User: The target is a thioredoxin family protein from Cellulomonas: MLEIPGATTGAPIPRVTVVRSPACHLCDSALQTLGRLREVVALDVEVLEIGSEQGARLVAEHRPPMSPLVLLDDAFVSSGKLRVGHLIDLLRERGSDVHLAAVR

The starting binder is a nanobody: QVQLVESGGGLVQPGGSLRLSCAASGFDIDDYFMTWVRQAPGKGPEWIAVILASIVIYRTDSTKGRFTISRDNAKNTLYLQMTSLKPEDTALYYCAKAEGLFSGPDYRGPGTQVTVSS

Where do they meet?

Advisor: The site is largely helical, with neighboring loops. The target offers hydrophobic side chains, including L37, V40, I88 and V103, alongside charged R36, E39, K81 and R92. All three of the nanobody's binding loops, CDR1 to CDR3, reach it. Numbering is sequential along each chain, with no antibody scheme. Every structure and binding outcome here comes from computation rather than measurement.

User: What does I57V do to the starting binder?

Advisor: It gives a predicted gain. In CDR2, both isoleucine and valine rest against target V40, so the contact survives with one carbon fewer, perhaps fitting more comfortably. This candidate becomes the template, the best design so far, on which further changes are made.

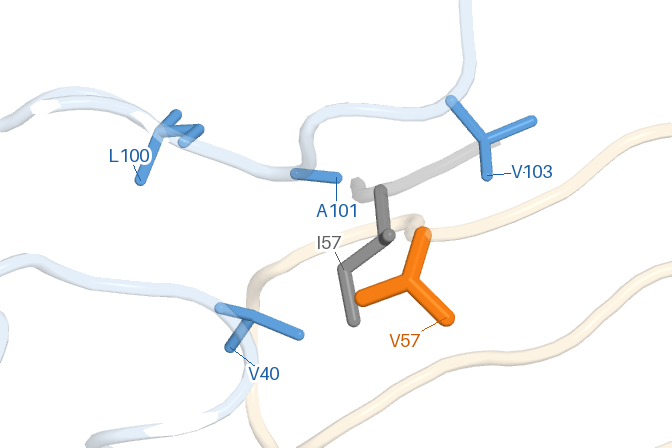
I57V, with the old side chain in gray, the new one in orange, and target V40, L100, A101 and V103 in blue. In every panel, a dashed line is a polar contact in that particular model; the text follows the consensus of the predictions, so the two can differ.

User: How about A98K in CDR3?

Advisor: This is also a predicted gain, and K98 joins the template. Lysine, like alanine, only grazes target R36. Elsewhere, binder L52 now meets target R36 and binder L101 leans on target E39, so the benefit may come indirectly from how the loops settle.

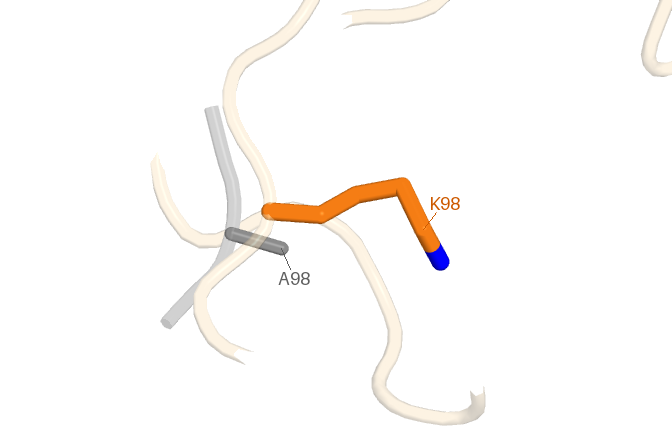
A98K, with no target residue near enough to be drawn.

User: What happens with A53K/I55E in CDR2?

Advisor: The pair brings a large predicted loss and is dropped. Binder A53 lightly brushes target V84, G85 and I88, while binder I55 nestles against target I88 and L100. The candidate cannot be placed reliably, so its contacts are unknown. Charges near this hydrophobic patch are plausibly costly, but neither change can be singled out.

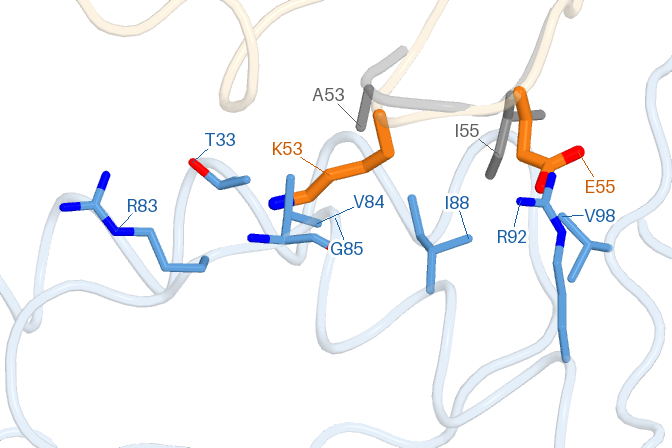
A53K/I55E laid onto the template's pose, near target V84, G85, I88 and R92.

User: And Y32A/I55P?

Advisor: Again there is a large predicted loss, and the template stays. In the template, CDR1's Y32 lies against target R36, and binder I55 against target I88 and L100. The candidate has no trustworthy pose. Alanine removes an aromatic ring and proline restricts the backbone, and either could be responsible.

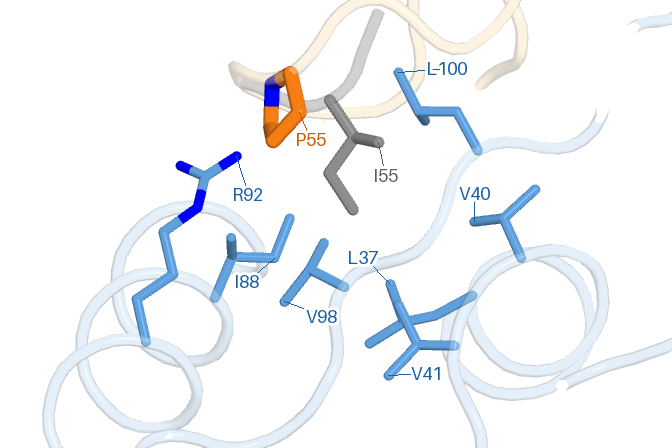
I55P laid onto the template's pose, among target L37, V40, I88 and L100.

User: What does F102G do in CDR3?

Advisor: The prediction is essentially unchanged, so the template keeps F102. Both residues barely reach target E39. Packing lapses between binder I55 and target L100, and between binder L101 and target E39, without evident cost. The ring seems dispensable.

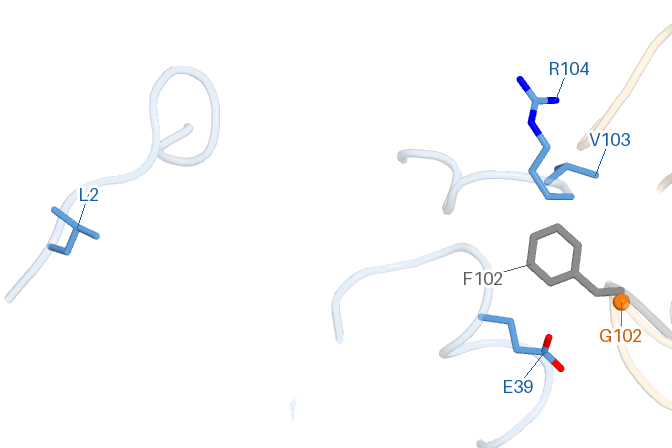
F102G beside target E39, V103 and R104.

User: How does I55L fare?

Advisor: It comes out about level, and I55 stays. Leucine holds the contact with target I88 but not target L100. The salt bridge from binder D28 to target R83 also goes, as does binder L101's packing against target E39. A hydrophobic side chain of the same size appears to be an adequate substitute.

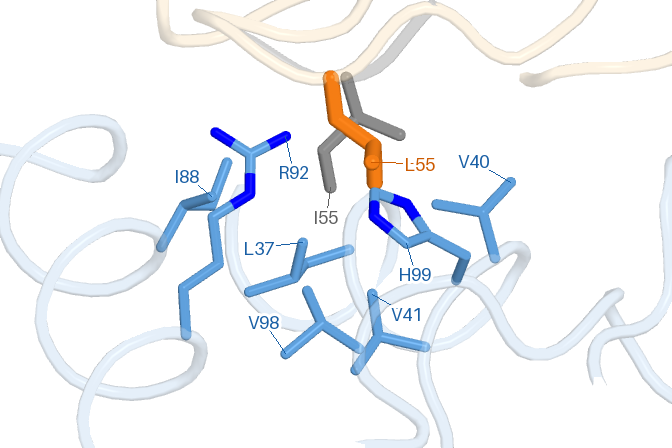
I55L among target L37, V40, I88 and R92.

User: What about Y32L?

Advisor: That candidate shows a large predicted loss and is set aside. Leucine still touches target R36, as tyrosine does, but binder D31 no longer rests against target T33. A flat aromatic ring can interact favorably with arginine's charged group in a way leucine cannot, which may explain the difference.

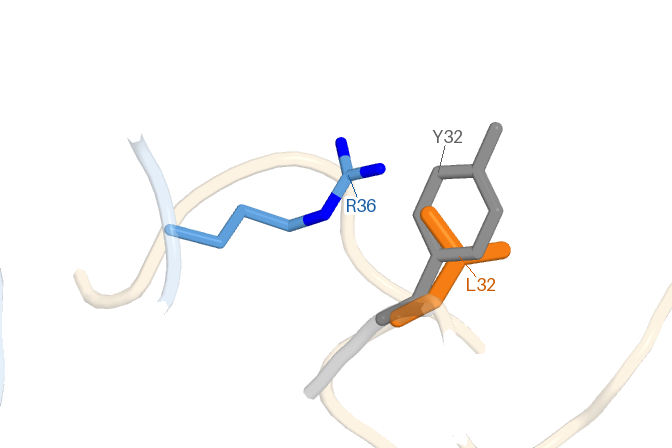
Y32L next to target R36.

User: What comes of L52F/E99D?

Advisor: Together they yield a predicted gain, and both enter the template. In CDR2, F52 keeps leucine's contacts with target R36 and L37 and extends to target V84. In CDR3, the shorter D99 retains a backbone hydrogen bond to target R36 but gives up glutamate's salt bridge with it. Binder D31 adds a hydrogen bond to target T33, while binder D28 loses its bridge to target R83. Fuller hydrophobic packing may outweigh the lost charge pairs, though neither change is tested alone.

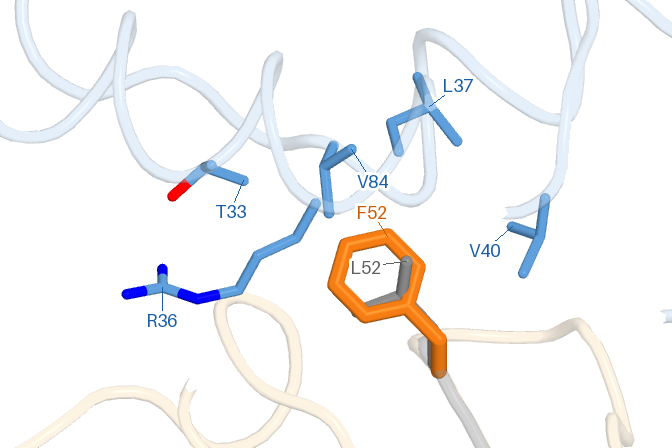
L52F with target T33, R36, L37, V40 and V84.

User: What does I55E do by itself on this template?

Advisor: It causes a large predicted loss and is not kept. Isoleucine now contacts target I88, V98 and L100. Glutamate retains only I88 of these and forms a salt bridge with target R92. Meanwhile, binder S54 loses its backbone hydrogen bond to that arginine, and binder D31 loses hold of target T33. The new charge pair apparently cannot repay the disruption of a hydrophobic patch.

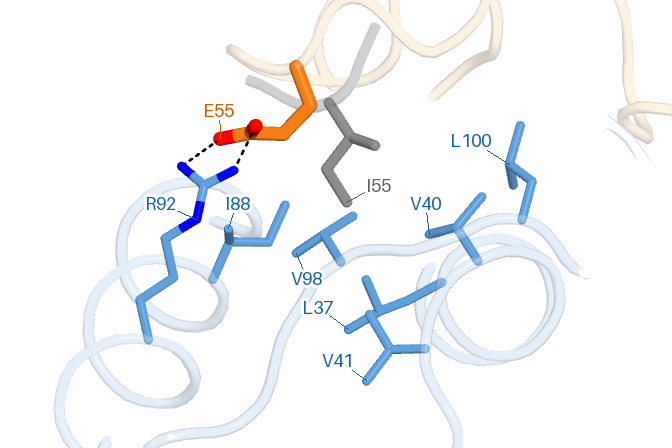
I55E among target I88, R92, V98 and L100.

User: And F102V?

Advisor: Neither a gain nor a loss is predicted, so F102 remains. Phenylalanine skims target E39 and A102, whereas valine settles against target V103. An added contact need not improve a design.

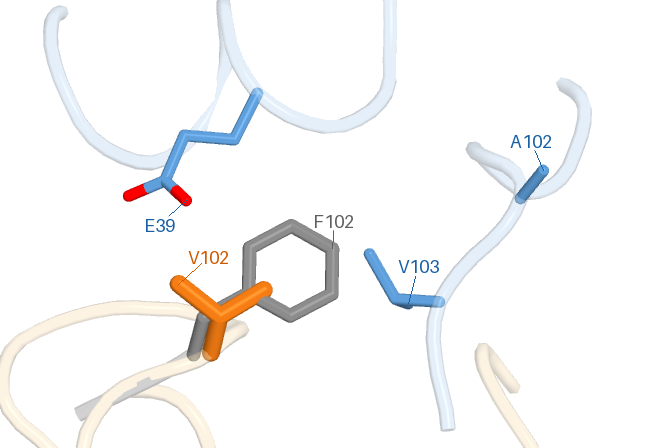
F102V near target E39, A102 and V103.

User: How does G100L/L101W in CDR3 compare?

Advisor: It is a predicted loss, leaving the template as it is. Binder position 100 hardly touches target E39 with either residue. Binder W101 preserves the backbone hydrogen bond to target E39 but lacks leucine's packing against target E39 and V103. Tryptophan may fit poorly, although replacing a flexible glycine could also strain the loop.

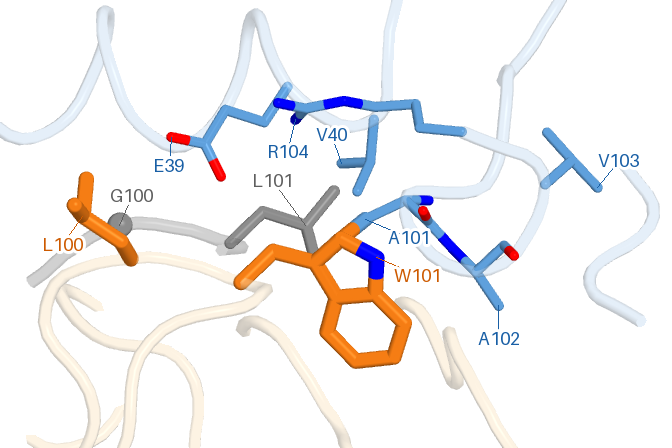
G100L/L101W with target E39, V40 and V103.

User: What is the result of I55T?

Advisor: A large predicted loss follows, so I55 is retained. Threonine gives up the packing against target I88, V98 and L100 and merely brushes target R92. Hydrogen bonds from binder S54 to target R92 and from binder D31 to target T33 disappear too. Threonine is branched like isoleucine but smaller and polar. Since leucine is tolerated and glutamate is not, hydrophobic bulk seems to be what counts.

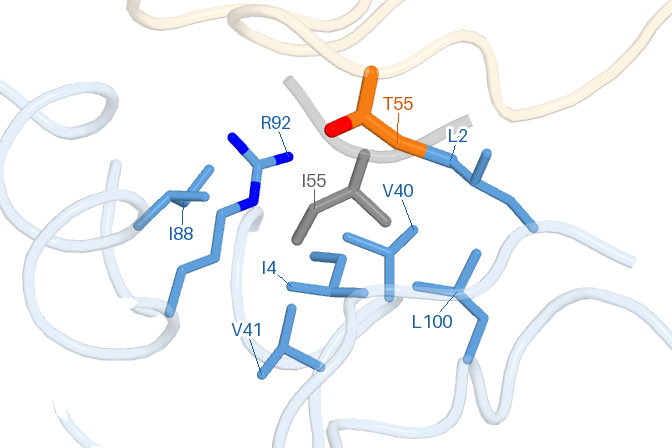
I55T among target V40, I88, R92 and L100.

User: What about V57Y?

Advisor: The predicted loss is large, and V57 stays. Tyrosine trades valine's contact with target V40 for target L100 and V103, while binder D31 loses its hydrogen bond and packing with target T33. The bulky ring may shift the nanobody enough to disturb CDR1.

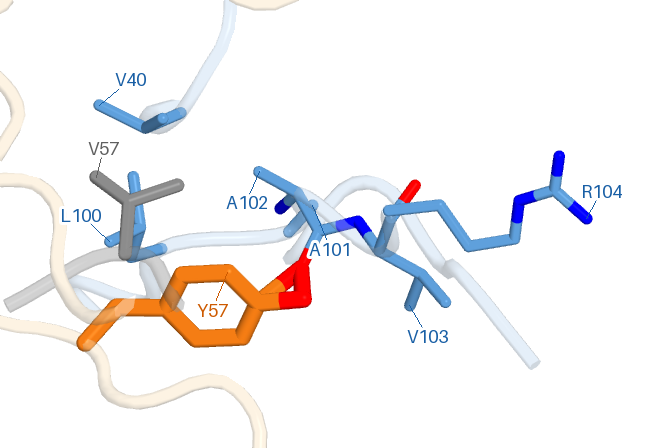
V57Y beside target V40, L100 and V103.

User: And V57A?

Advisor: This candidate is predicted to be on a par with the template and does not replace it. Alanine makes only glancing contact with target V40, L100, A101 and V103, but binder I55 now reaches target V40, possibly compensating. Taken with isoleucine and tyrosine, this suggests that position 57 suits small residues.

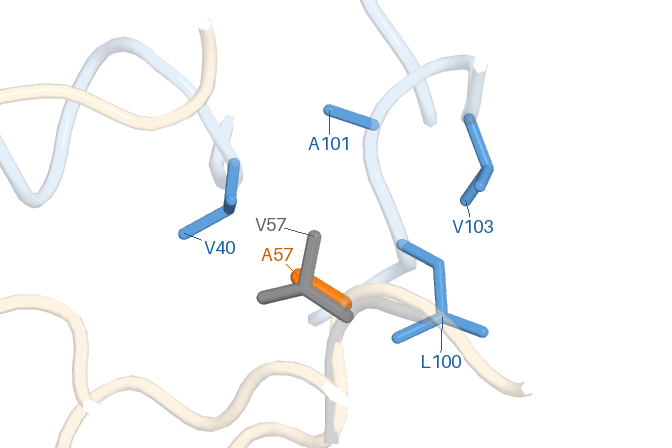
V57A beside target V40, L100, A101 and V103.

User: How does S54W in CDR2 turn out?

Advisor: It produces a predicted loss, so serine is kept. Serine makes hydrogen bonds to target R92, including one involving the backbone. Tryptophan instead lies across target I88, D89 and R92 and hydrogen bonds to that aspartate. The broader contact apparently does not make up for serine's bonds to the arginine.

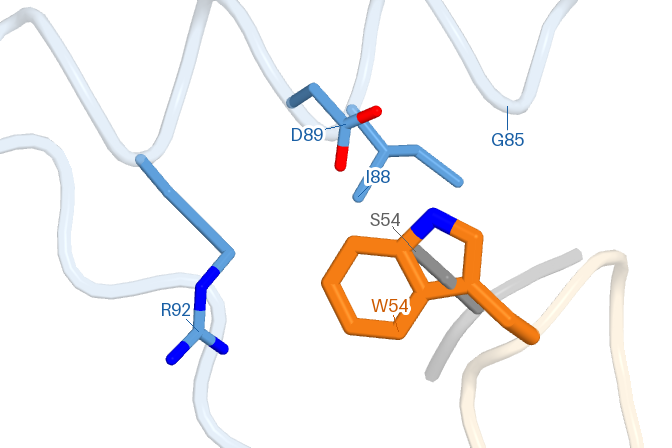
S54W with target G85, I88, D89 and R92.

User: What does F102Y do?

Advisor: It makes no appreciable difference to the prediction, and the template stands. Both rings just skim target E39 and A102. As with glycine and valine, the result suggests a peripheral position.

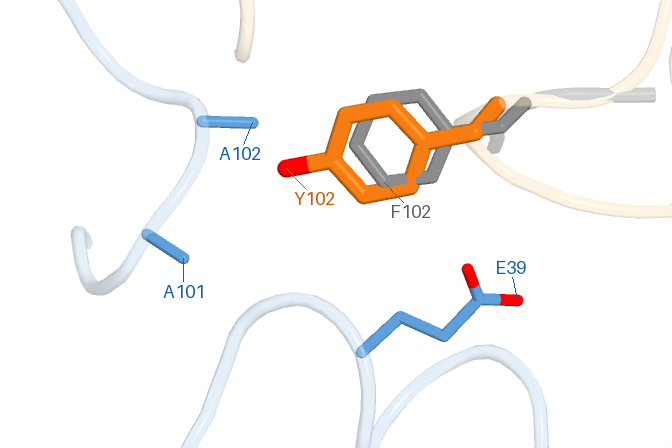
F102Y near target E39, A101 and A102.

User: Which candidate is best overall?

Advisor: The one carrying L52F/I57V/A98K/E99D, which shows a large predicted gain over the starting binder. Its sequence is: QVQLVESGGGLVQPGGSLRLSCAASGFDIDDYFMTWVRQAPGKGPEWIAVIFASIVVYRTDSTKGRFTISRDNAKNTLYLQMTSLKPEDTALYYCAKKDGLFSGPDYRGPGTQVTVSS

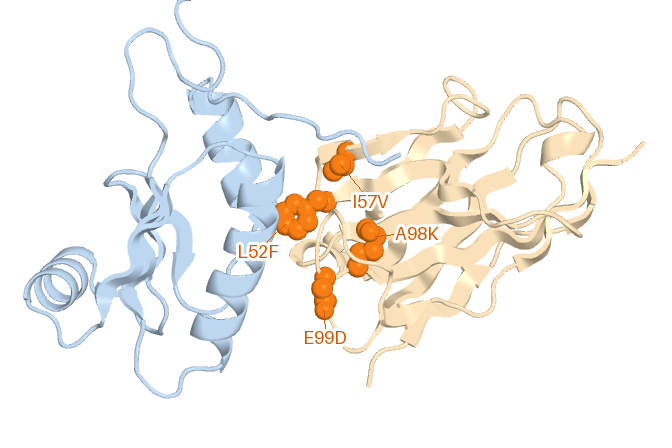
The whole final complex, with the target in pale blue, the binder in pale orange and the side chains of L52F/I57V/A98K/E99D as orange spheres.

User: What does this target want from a binder?

Advisor: The predictions favor a hydrophobic center in CDR2. Binder position 55 wants isoleucine or leucine against target I88, and position 57 a small residue, valine or alanine, near target V40. Beside them, binder S54 supplies hydrogen bonds to target R92. Binder F52, spanning target R36, L37 and V84, is favored together with binder D99.

In CDR1, the predictions prefer Y32 against target R36, probably for its ring. Binder D31's contact with target T33 weakens in several losing candidates and looks worth preserving. In CDR3, K98 is favored despite little direct contact, L101 provides packing against target E39 and V103, and position 102 tolerates every residue tried.

The predictions disfavor glutamate or threonine at binder position 55, bulky rings at 54 and 57, and leucine at 32, along with the pairs A53K/I55E, Y32A/I55P and G100L/L101W. They favor side chains that fit their own patch of the target while leaving their neighbors' hydrogen bonds intact.